# Mutating a minibinder against a MoaD/ThiS family protein

The binder covers a patch of β-sheet on its target, a MoaD/ThiS family protein from Thermoprotei. Leucine, valine and methionine side chains make the patch largely hydrophobic, while the surrounding loops carry polar and charged groups. The binder is a helical protein of 72 residues that meets this surface with its first two helices and the loop between them.

Target sequence: MKVKVVFLHRAADLVPPDKRNVELELPDNATLKDLLNVIKEKVSKRIGEGVLKKRLIFNIVVNGLSVASLDHRLSDGDVVMFMTPEMGG

Starting binder sequence: SGYSAEFVEIIEILAEIIKKNGFSRTLASILASLWREYGAEEFRRVFVEEARRLGFSEEEIEEIIREVEAAA

This is the structural model for those sequences.
């Protein structure tokens, strides 16, 4: 399945400019945790590993709704956005 | 601040999310941050163009713009 990943605010500063808006291929039944492993390998080791190890904290928004669990299941065509927490920008 | 093409692409993505899933407080906050970053005039121009292309009514567009401005 394919998902679109967008990095905004300070999350964008941690990725190459050409990867701030990227489409990624995932296994069927992939979770947000599986997405972070792909991000670690193909986009930014710092973001992928940092979020998985709880060293970086972002607001993760799937299809316009904030998601708290890395066990959240993704669907084909989902849009996942990473941005700074909502605390005043 | 980014390349203008990047801003247009992000607005298109956000408008598509609104079209498919509805407008939310989270989306209003994200759009407000872009309004502050790129300025009201550029935000309005790009958002209106992209939303029209995606089939939003003028009334829907005006309502979203008002909410984003209020949140900015």
């Amino acid at each position: 399945m394919k998902v679109k990943v967008v990095f905004l605010h300070r999350a964008a500063d941690l990725v190459p400019p050409d990867k701030r808006n990227v489409e990624l291929e995932l296994p069927d039944n992939a979770t947000l945790k599986d997405l972070l492993n792909v991000i670690k390998e193909k986009v930014s080791k710092r973001i992928g590993e940092g979020v998985l190890k709880k060293r970086l904290i972002f607001n993760i928004v799937v299809n316009g709704l904030s998601v708290a669990s890395l066990d959240h299941r993704l669907s084909d065509g989902d849009v996942v956005m990473f941005m700074t927490p909502e605390m005043g920008g | 601040s980014g390349y203008s093409a990047e801003f247009v692409e992000i607005i298109e993505i956000l408008a598509e999310i609104i079209k498919k899933n509805g407008f939310s407080r989270t989306l209003a906050s994200i759009l407000a941050s872009l309004w502050r970053e790129y300025g009201a005039e550029e935000f309005r121009r790009v958002f209106v163009e992209e939303a029209r292309r995606l089939g939003f009514s003028e009334e829907e567009i005006e309502e979203i713009i008002r909410e984003v401005e209020a949140a900015a």

All structures and binding outcomes here are computed, and none has been checked by experiment. Each mutant is made from, and compared with, the reference: the best design so far, initially the starting binder. Residues belong to the binder unless marked as the target's.

## Ser24 to Thr

Q: Ser24, in the loop after helix 1, hydrogen-bonds to the backbone of target Gly64. What does threonine do here?

A: Predicted binding is stronger, and this mutant becomes the reference. Thr24 keeps the hydrogen bond and also rests against target Leu65, while Ile30 gains contact with target Val61. The added methyl group probably supplies packing without sacrificing the hydroxyl.

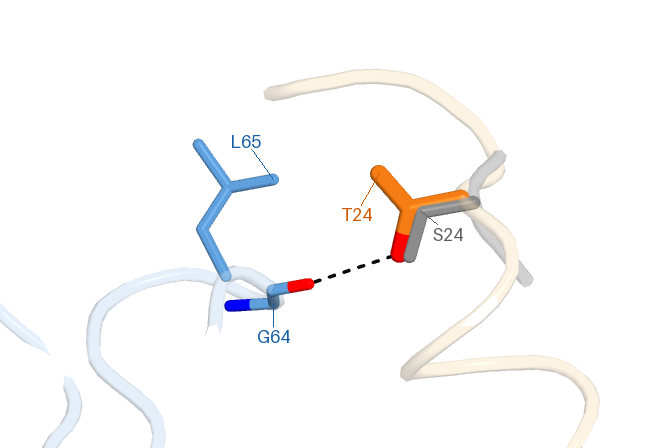
Ser24 to Thr beside target Gly64 and Leu65, with the old side chain gray, the new one orange and target residues blue. Dashes in these pictures mark polar contacts in a single prediction; the description keeps to bonds found in a majority of the models.

## Asn21 to Thr and Ser29 to Asn

Q: Asn21 in helix 1 grazes target Asn63, and Ser29 in helix 2 grazes target Glu86. How do threonine and asparagine compare?

A: The pair makes predicted binding far weaker. Thr21 still brushes target Asn63, Asn29 has no steady partner, and Thr24 loses target Leu65. The loop may have shifted, but either mutation could be responsible.

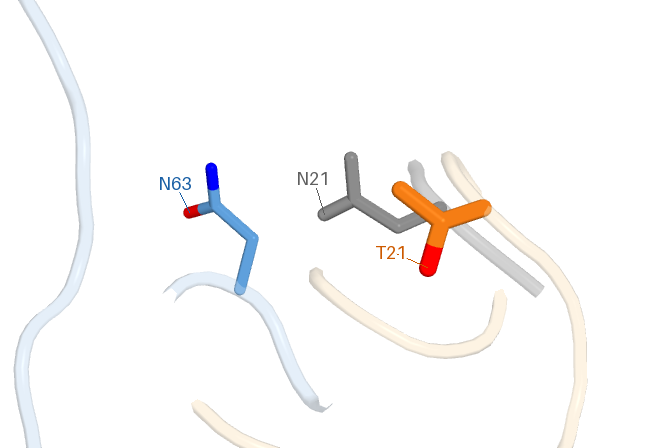
Asn21 to Thr beside target Asn63.

## Asn21 to Arg

Q: What if Asn21, just within reach of target Asn63, becomes arginine?

A: Predicted binding is about the same, so the reference stays. Arg21 lies against target Asn63 and forms a salt bridge with target Asp78. Such a bridge may earn little where water competes for both charges.

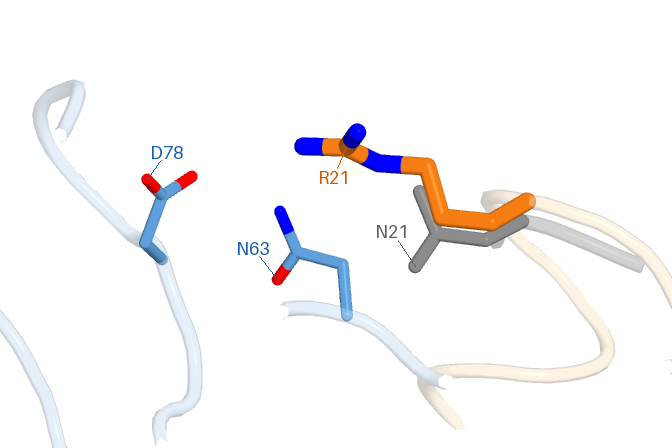
Asn21 to Arg with target Asn63 and Asp78.

## Glu6 to His and Ala71 to Ile

Q: Glu6 in helix 1 forms a salt bridge with target Arg20, while Ala71 in helix 4 has no steady target contact. What follows from mutating both?

A: Little changes in predicted binding, and neither mutation is kept. His6 leans on target Arg20, perhaps compensating for the lost bridge. Ile71 stays out of the interface.

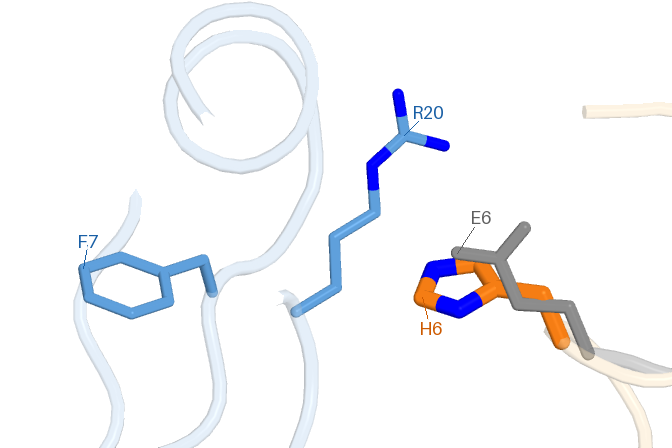
Glu6 to His with target Phe7 and Arg20.

## Glu6 to Lys and Lys20 to Glu

Q: In helix 1, Glu6 pairs with target Arg20 and Lys20 skims target Gly77. What happens when their charges are swapped?

A: Predicted binding is weaker. Lys6 puts a positive charge near target Arg20, and Glu20 makes no lasting contact. Repulsion is a plausible cause, although the two mutations are not tested separately.

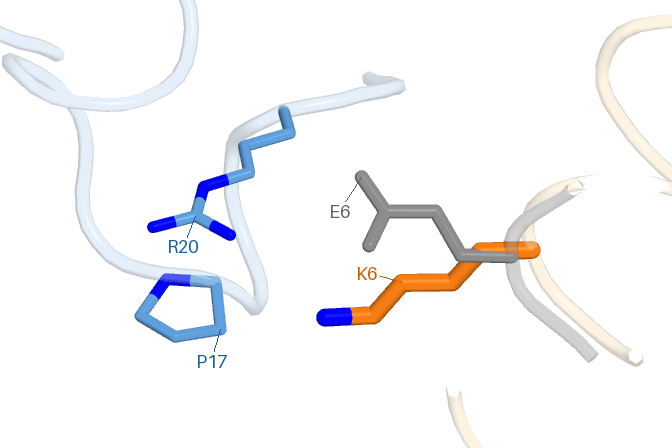
Glu6 to Lys with target Pro17 and Arg20.

## Ser29 to Arg

Q: Ser29 only just reaches target Glu86. What does a long, positive arginine change?

A: The mutant is level with the reference in predicted binding and is not kept. Arg29 lies along target Glu86 and forms a salt bridge with it. The cost of immobilizing a flexible side chain may offset the attraction.

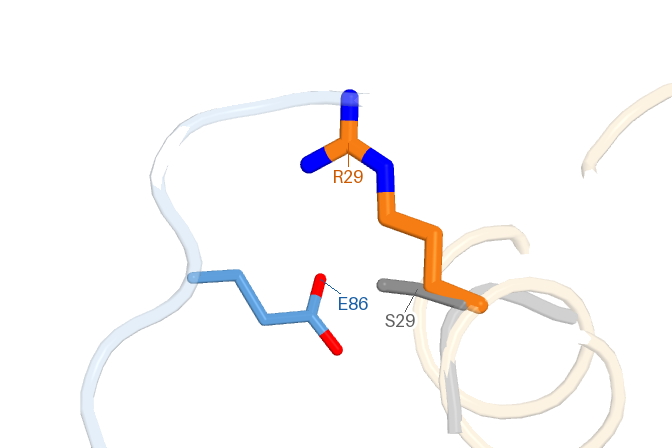
Ser29 to Arg beside target Glu86.

## Leu14 to Arg and Ile30 to Trp

Q: Leu14 in helix 1 contacts target Met81, and Ile30 in helix 2 contacts target Val61 and Met83. How do arginine and tryptophan fare?

A: Predicted binding is far weaker, and the binder can no longer be placed reliably. Burying a charge and crowding the sheet are both plausible causes.

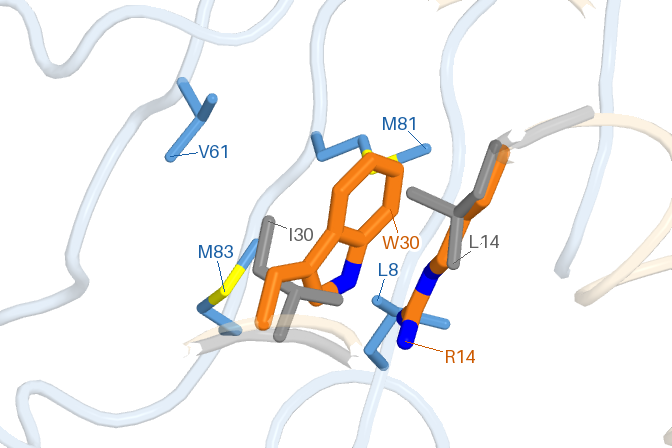
Leu14 to Arg and Ile30 to Trp, laid onto the earlier design's pose, with target Leu8, Val61, Met81 and Met83.

## Ile10 to Val and Leu27 to Arg

Q: Ile10 in helix 1 touches target Leu8, and Leu27 in helix 2 covers target Gly64. What comes of shortening the first and charging the second?

A: The result is much weaker predicted binding, with no trustworthy arrangement of the complex. Glycine offers no side chain to balance arginine's charge, and valine may leave a gap, so either could contribute.

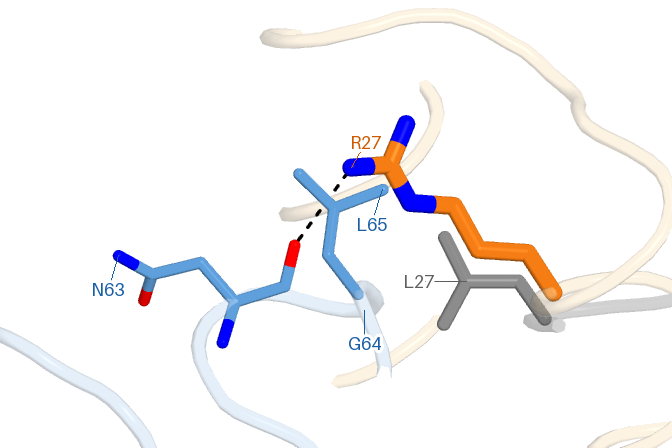
Leu27 to Arg with target Asn63, Gly64 and Leu65.

## Thr26 to Tyr

Q: Thr26, early in helix 2, sits against target Val61 and Gly64. What does tyrosine do there?

A: Predicted binding becomes far weaker. Tyr26 touches target Val61 and Ser66, but Thr24 loses target Leu65 and Ile30 loses target Val61. The large ring seems to lift its neighbors off the surface.

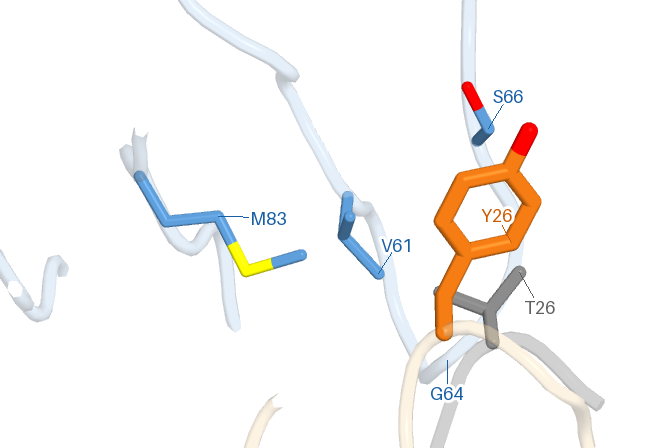
Thr26 to Tyr with target Val61, Gly64, Ser66 and Met83.

## Asn21 to Arg and Leu54 to Ala

Q: Asn21 lightly touches target Asn63, while Leu54 in helix 3 lies outside the interface. What is the effect of this pair?

A: Predicted binding is essentially unchanged, and the reference stands. Arg21 again meets target Asn63, now without the salt bridge. The similar outcome suggests that the bridge matters little.

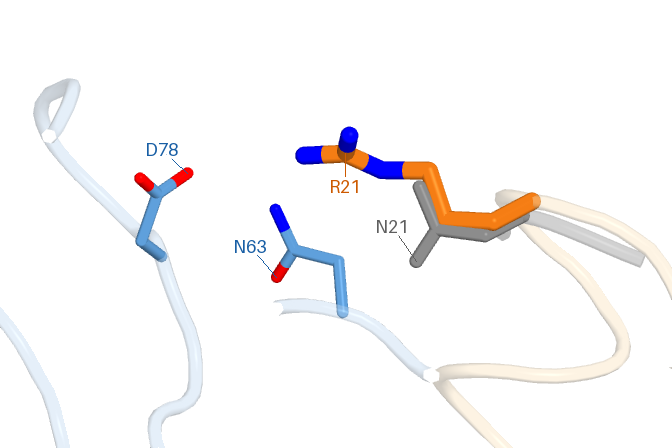
Asn21 to Arg with target Asn63 and Asp78.

## Ile30 to Phe

Q: Ile30 rests on target Val61 and Met83. How does phenylalanine, also hydrophobic, compare?

A: This mutation alone makes predicted binding far weaker and leaves the binder's position uncertain. The site probably lacks room for an aromatic ring, which would also fit the earlier tryptophan mutant.

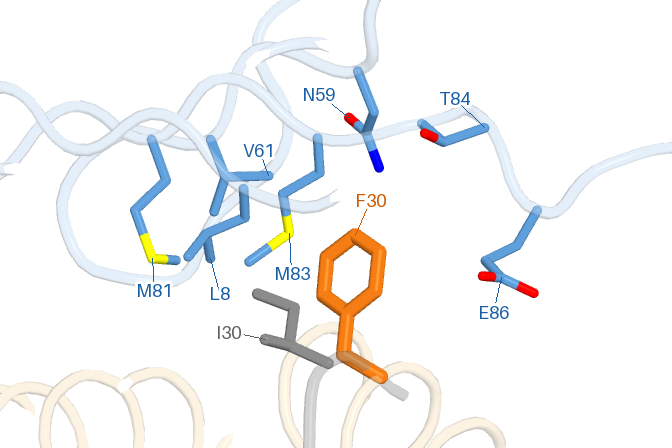
Ile30 to Phe amid target residues including Leu8, Val61, Met81 and Met83.

## Leu14 to Phe

Q: Leu14 lies against target Met81. What does a ring do at this position?

A: Binding is predicted to be weaker. Phe14 keeps target Met81 and also reaches target Leu8, so the contacts alone do not explain the loss. The ring may simply fit less comfortably.

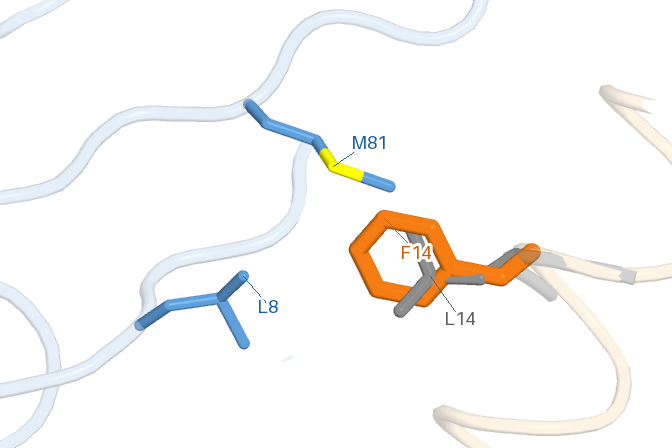
Leu14 to Phe with target Leu8 and Met81.

## Thr24 to Ile and Ser29 to Asp

Q: Thr24 hydrogen-bonds to target Gly64 and touches target Leu65, while Ser29 brushes target Glu86. What happens with isoleucine and aspartate?

A: Predicted binding is much weaker. Ile24 retains target Leu65 but has no hydroxyl for the hydrogen bond, and Asp29 makes no steady contact. The missing bond, repulsion from target Glu86, or both may be responsible.

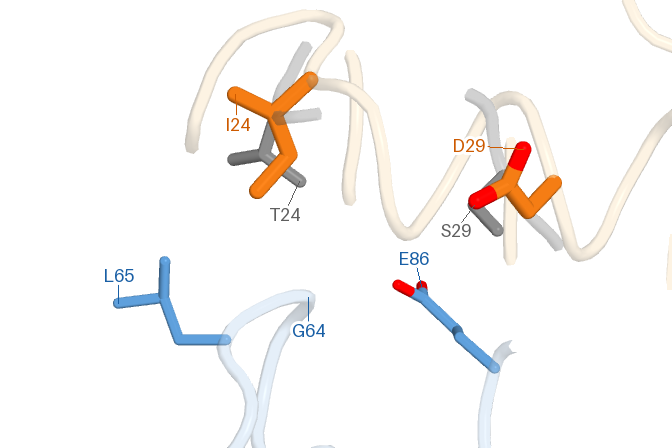
Thr24 to Ile and Ser29 to Asp with target Gly64, Leu65 and Glu86.

## Glu9 to Ala and Leu27 to Lys

Q: Glu9 in helix 1 hydrogen-bonds to target Asn21, and Leu27 lies over target Gly64. How does the double mutant fare?

A: It is far weaker in predicted binding, and no dependable placement emerges. Alanine cannot make the side-chain hydrogen bond. A positive charge at position 27 is again suspect, though again not isolated.

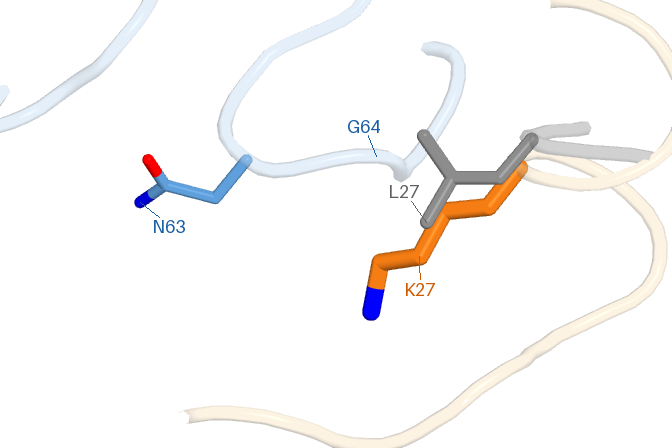
Leu27 to Lys with target Asn63 and Gly64.

## Thr26 to Leu

Q: Thr26 contacts target Val61 and Gly64. What about leucine, which is smaller than tyrosine?

A: Predicted binding is weaker, though less severely than with tyrosine. Leu26 meets target Val61 and Leu65, and Glu6 settles against target Arg20. However, Thr24 loses its hydrogen bond and its packing, and Ile30 loses target Val61. Extra bulk again appears to displace the loop.

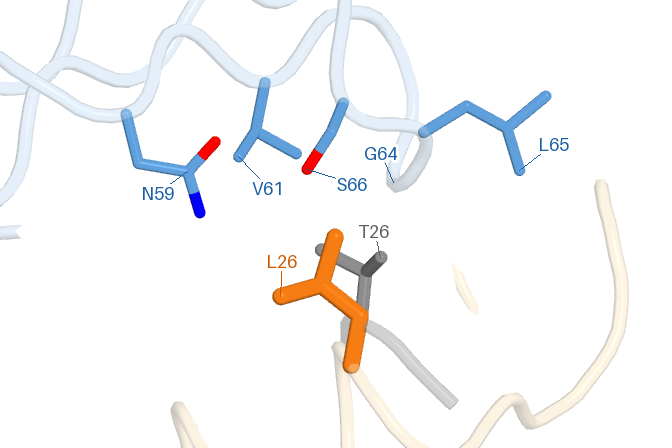
Thr26 to Leu with target Asn59, Val61, Gly64, Leu65 and Ser66.

## Arg36 to Met

Q: Arg36 in helix 2 makes glancing contact with target Glu86. What follows when methionine removes the charge?

A: Predicted binding holds about steady, and Arg36 stays. Met36 has no regular partner, suggesting that the original contact contributes little in this reference.

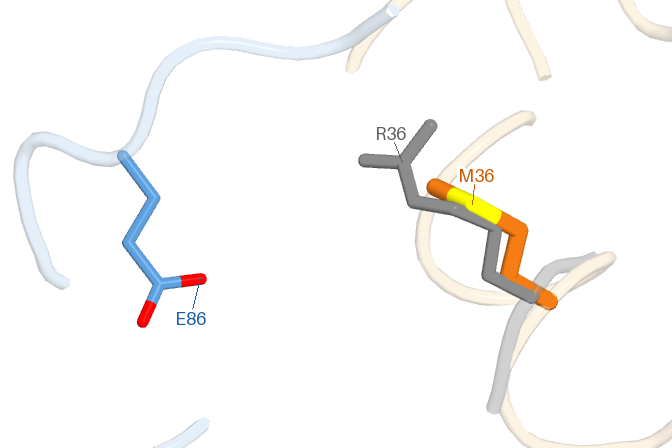
Arg36 to Met with target Glu86.

## Leu34 to Phe and Glu49 to Arg

Q: Neither Leu34 in helix 2 nor Glu49 in helix 3 has a steady target contact. What do phenylalanine and arginine bring?

A: Predicted binding is stronger, and both mutations enter the reference. Phe34 reaches target Leu8 and His9, while Arg49 stays out of the interface. The ring plausibly extends the packed area, but no mutant separates its effect from that of Arg49.

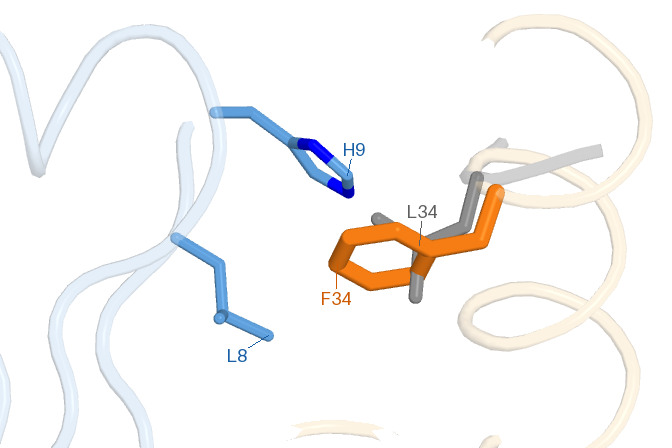
Leu34 to Phe with target Leu8 and His9.

## Thr26 to Tyr and Ser29 to Ala

Q: In the new reference, Thr26 still meets target Val61 and Gly64, and Ser29 grazes target Glu86. How does tyrosine fare with alanine nearby?

A: Predicted binding is once more far weaker. Tyr26 rests on target Ser66, Ala29 skims target Met87, and Thr24 loses target Leu65. Since tyrosine alone has a similar effect, crowding at position 26 is the likely cause.

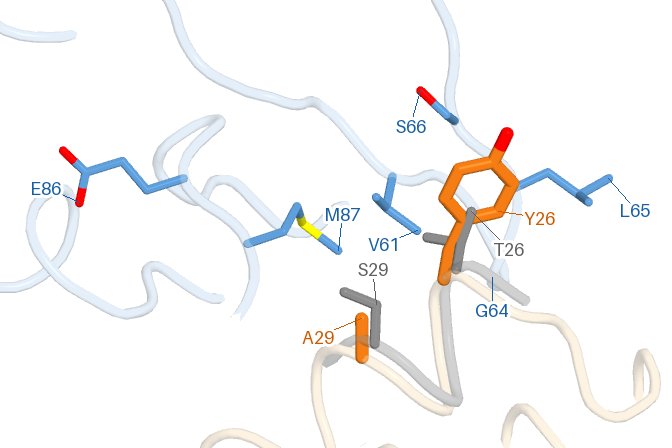
Thr26 to Tyr and Ser29 to Ala with target Val61, Gly64, Leu65, Ser66, Glu86 and Met87.

## Lys20 to Arg

Q: Binder Lys20 has no steady target contact in this reference. What does arginine, with the same charge, change?

A: There is no appreciable difference in predicted binding, so lysine stays. The new arginine merely brushes target Gly77, probably too lightly to matter.

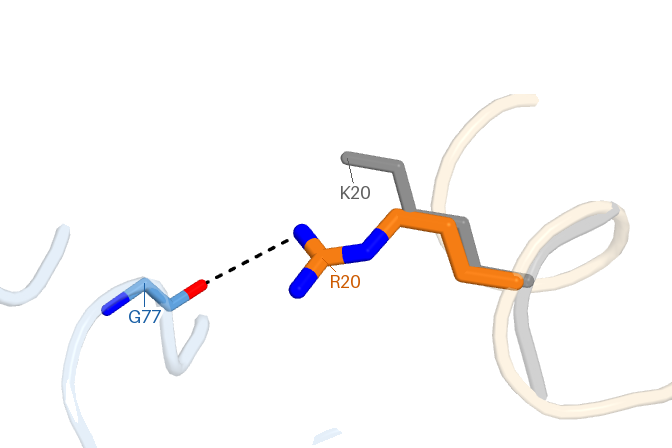
Lys20 to Arg with target Gly77.

## What this target wants from a binder

The best design carries Ser24 to Thr, Leu34 to Phe and Glu49 to Arg. Its predicted binding is far stronger than the starting binder's, and its interface is modelled with confidence.

Final binder sequence: SGYSAEFVEIIEILAEIIKKNGFTRTLASILASFWREYGAEEFRRVFVREARRLGFSEEEIEEIIREVEAAA

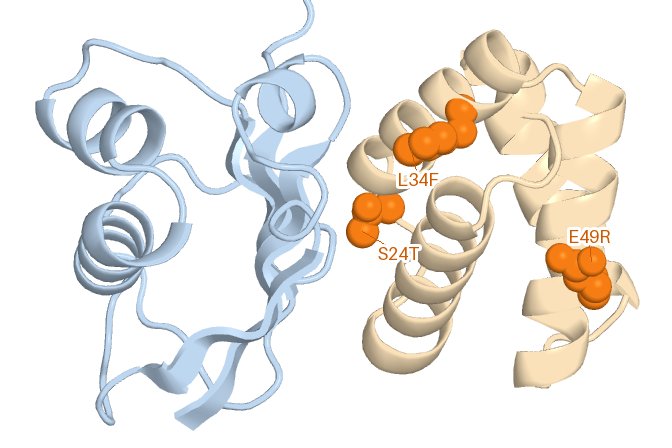
The whole final complex, with the target pale blue, the binder pale orange and side chains that differ from the start as orange spheres.

The predictions favor an aliphatic core over the sheet. In helix 1, Ile10 meets target Leu8, Ile13 target Lys4, Leu14 target Met81, and Ile17 target Asn63 and Val79. In helix 2, Leu27 covers target Gly64 and Ile30 meets target Met83. Aromatic rings are disfavored at position 14 and especially 30. Positive charges at 14 and 27 also look best avoided, although that evidence comes from double mutants.

Near target Gly64 and Leu65, the predictions favor compact side chains. Thr24 offers both a hydroxyl and a methyl group, and Thr26 fits where leucine and tyrosine disturb neighboring contacts. A ring does find room at position 34, beside target Leu8 and His9, where it is favored in combination with Arg49.

Around the rim, Glu9 hydrogen-bonds to target Asn21 and Ser33 to target His9, binder Asn21 rests against target Asn63, and Arg36 pairs with target Glu86. Extra salt bridges from positions 21 and 29 bring no predicted gain, and a positive charge facing target Arg20 is probably best avoided.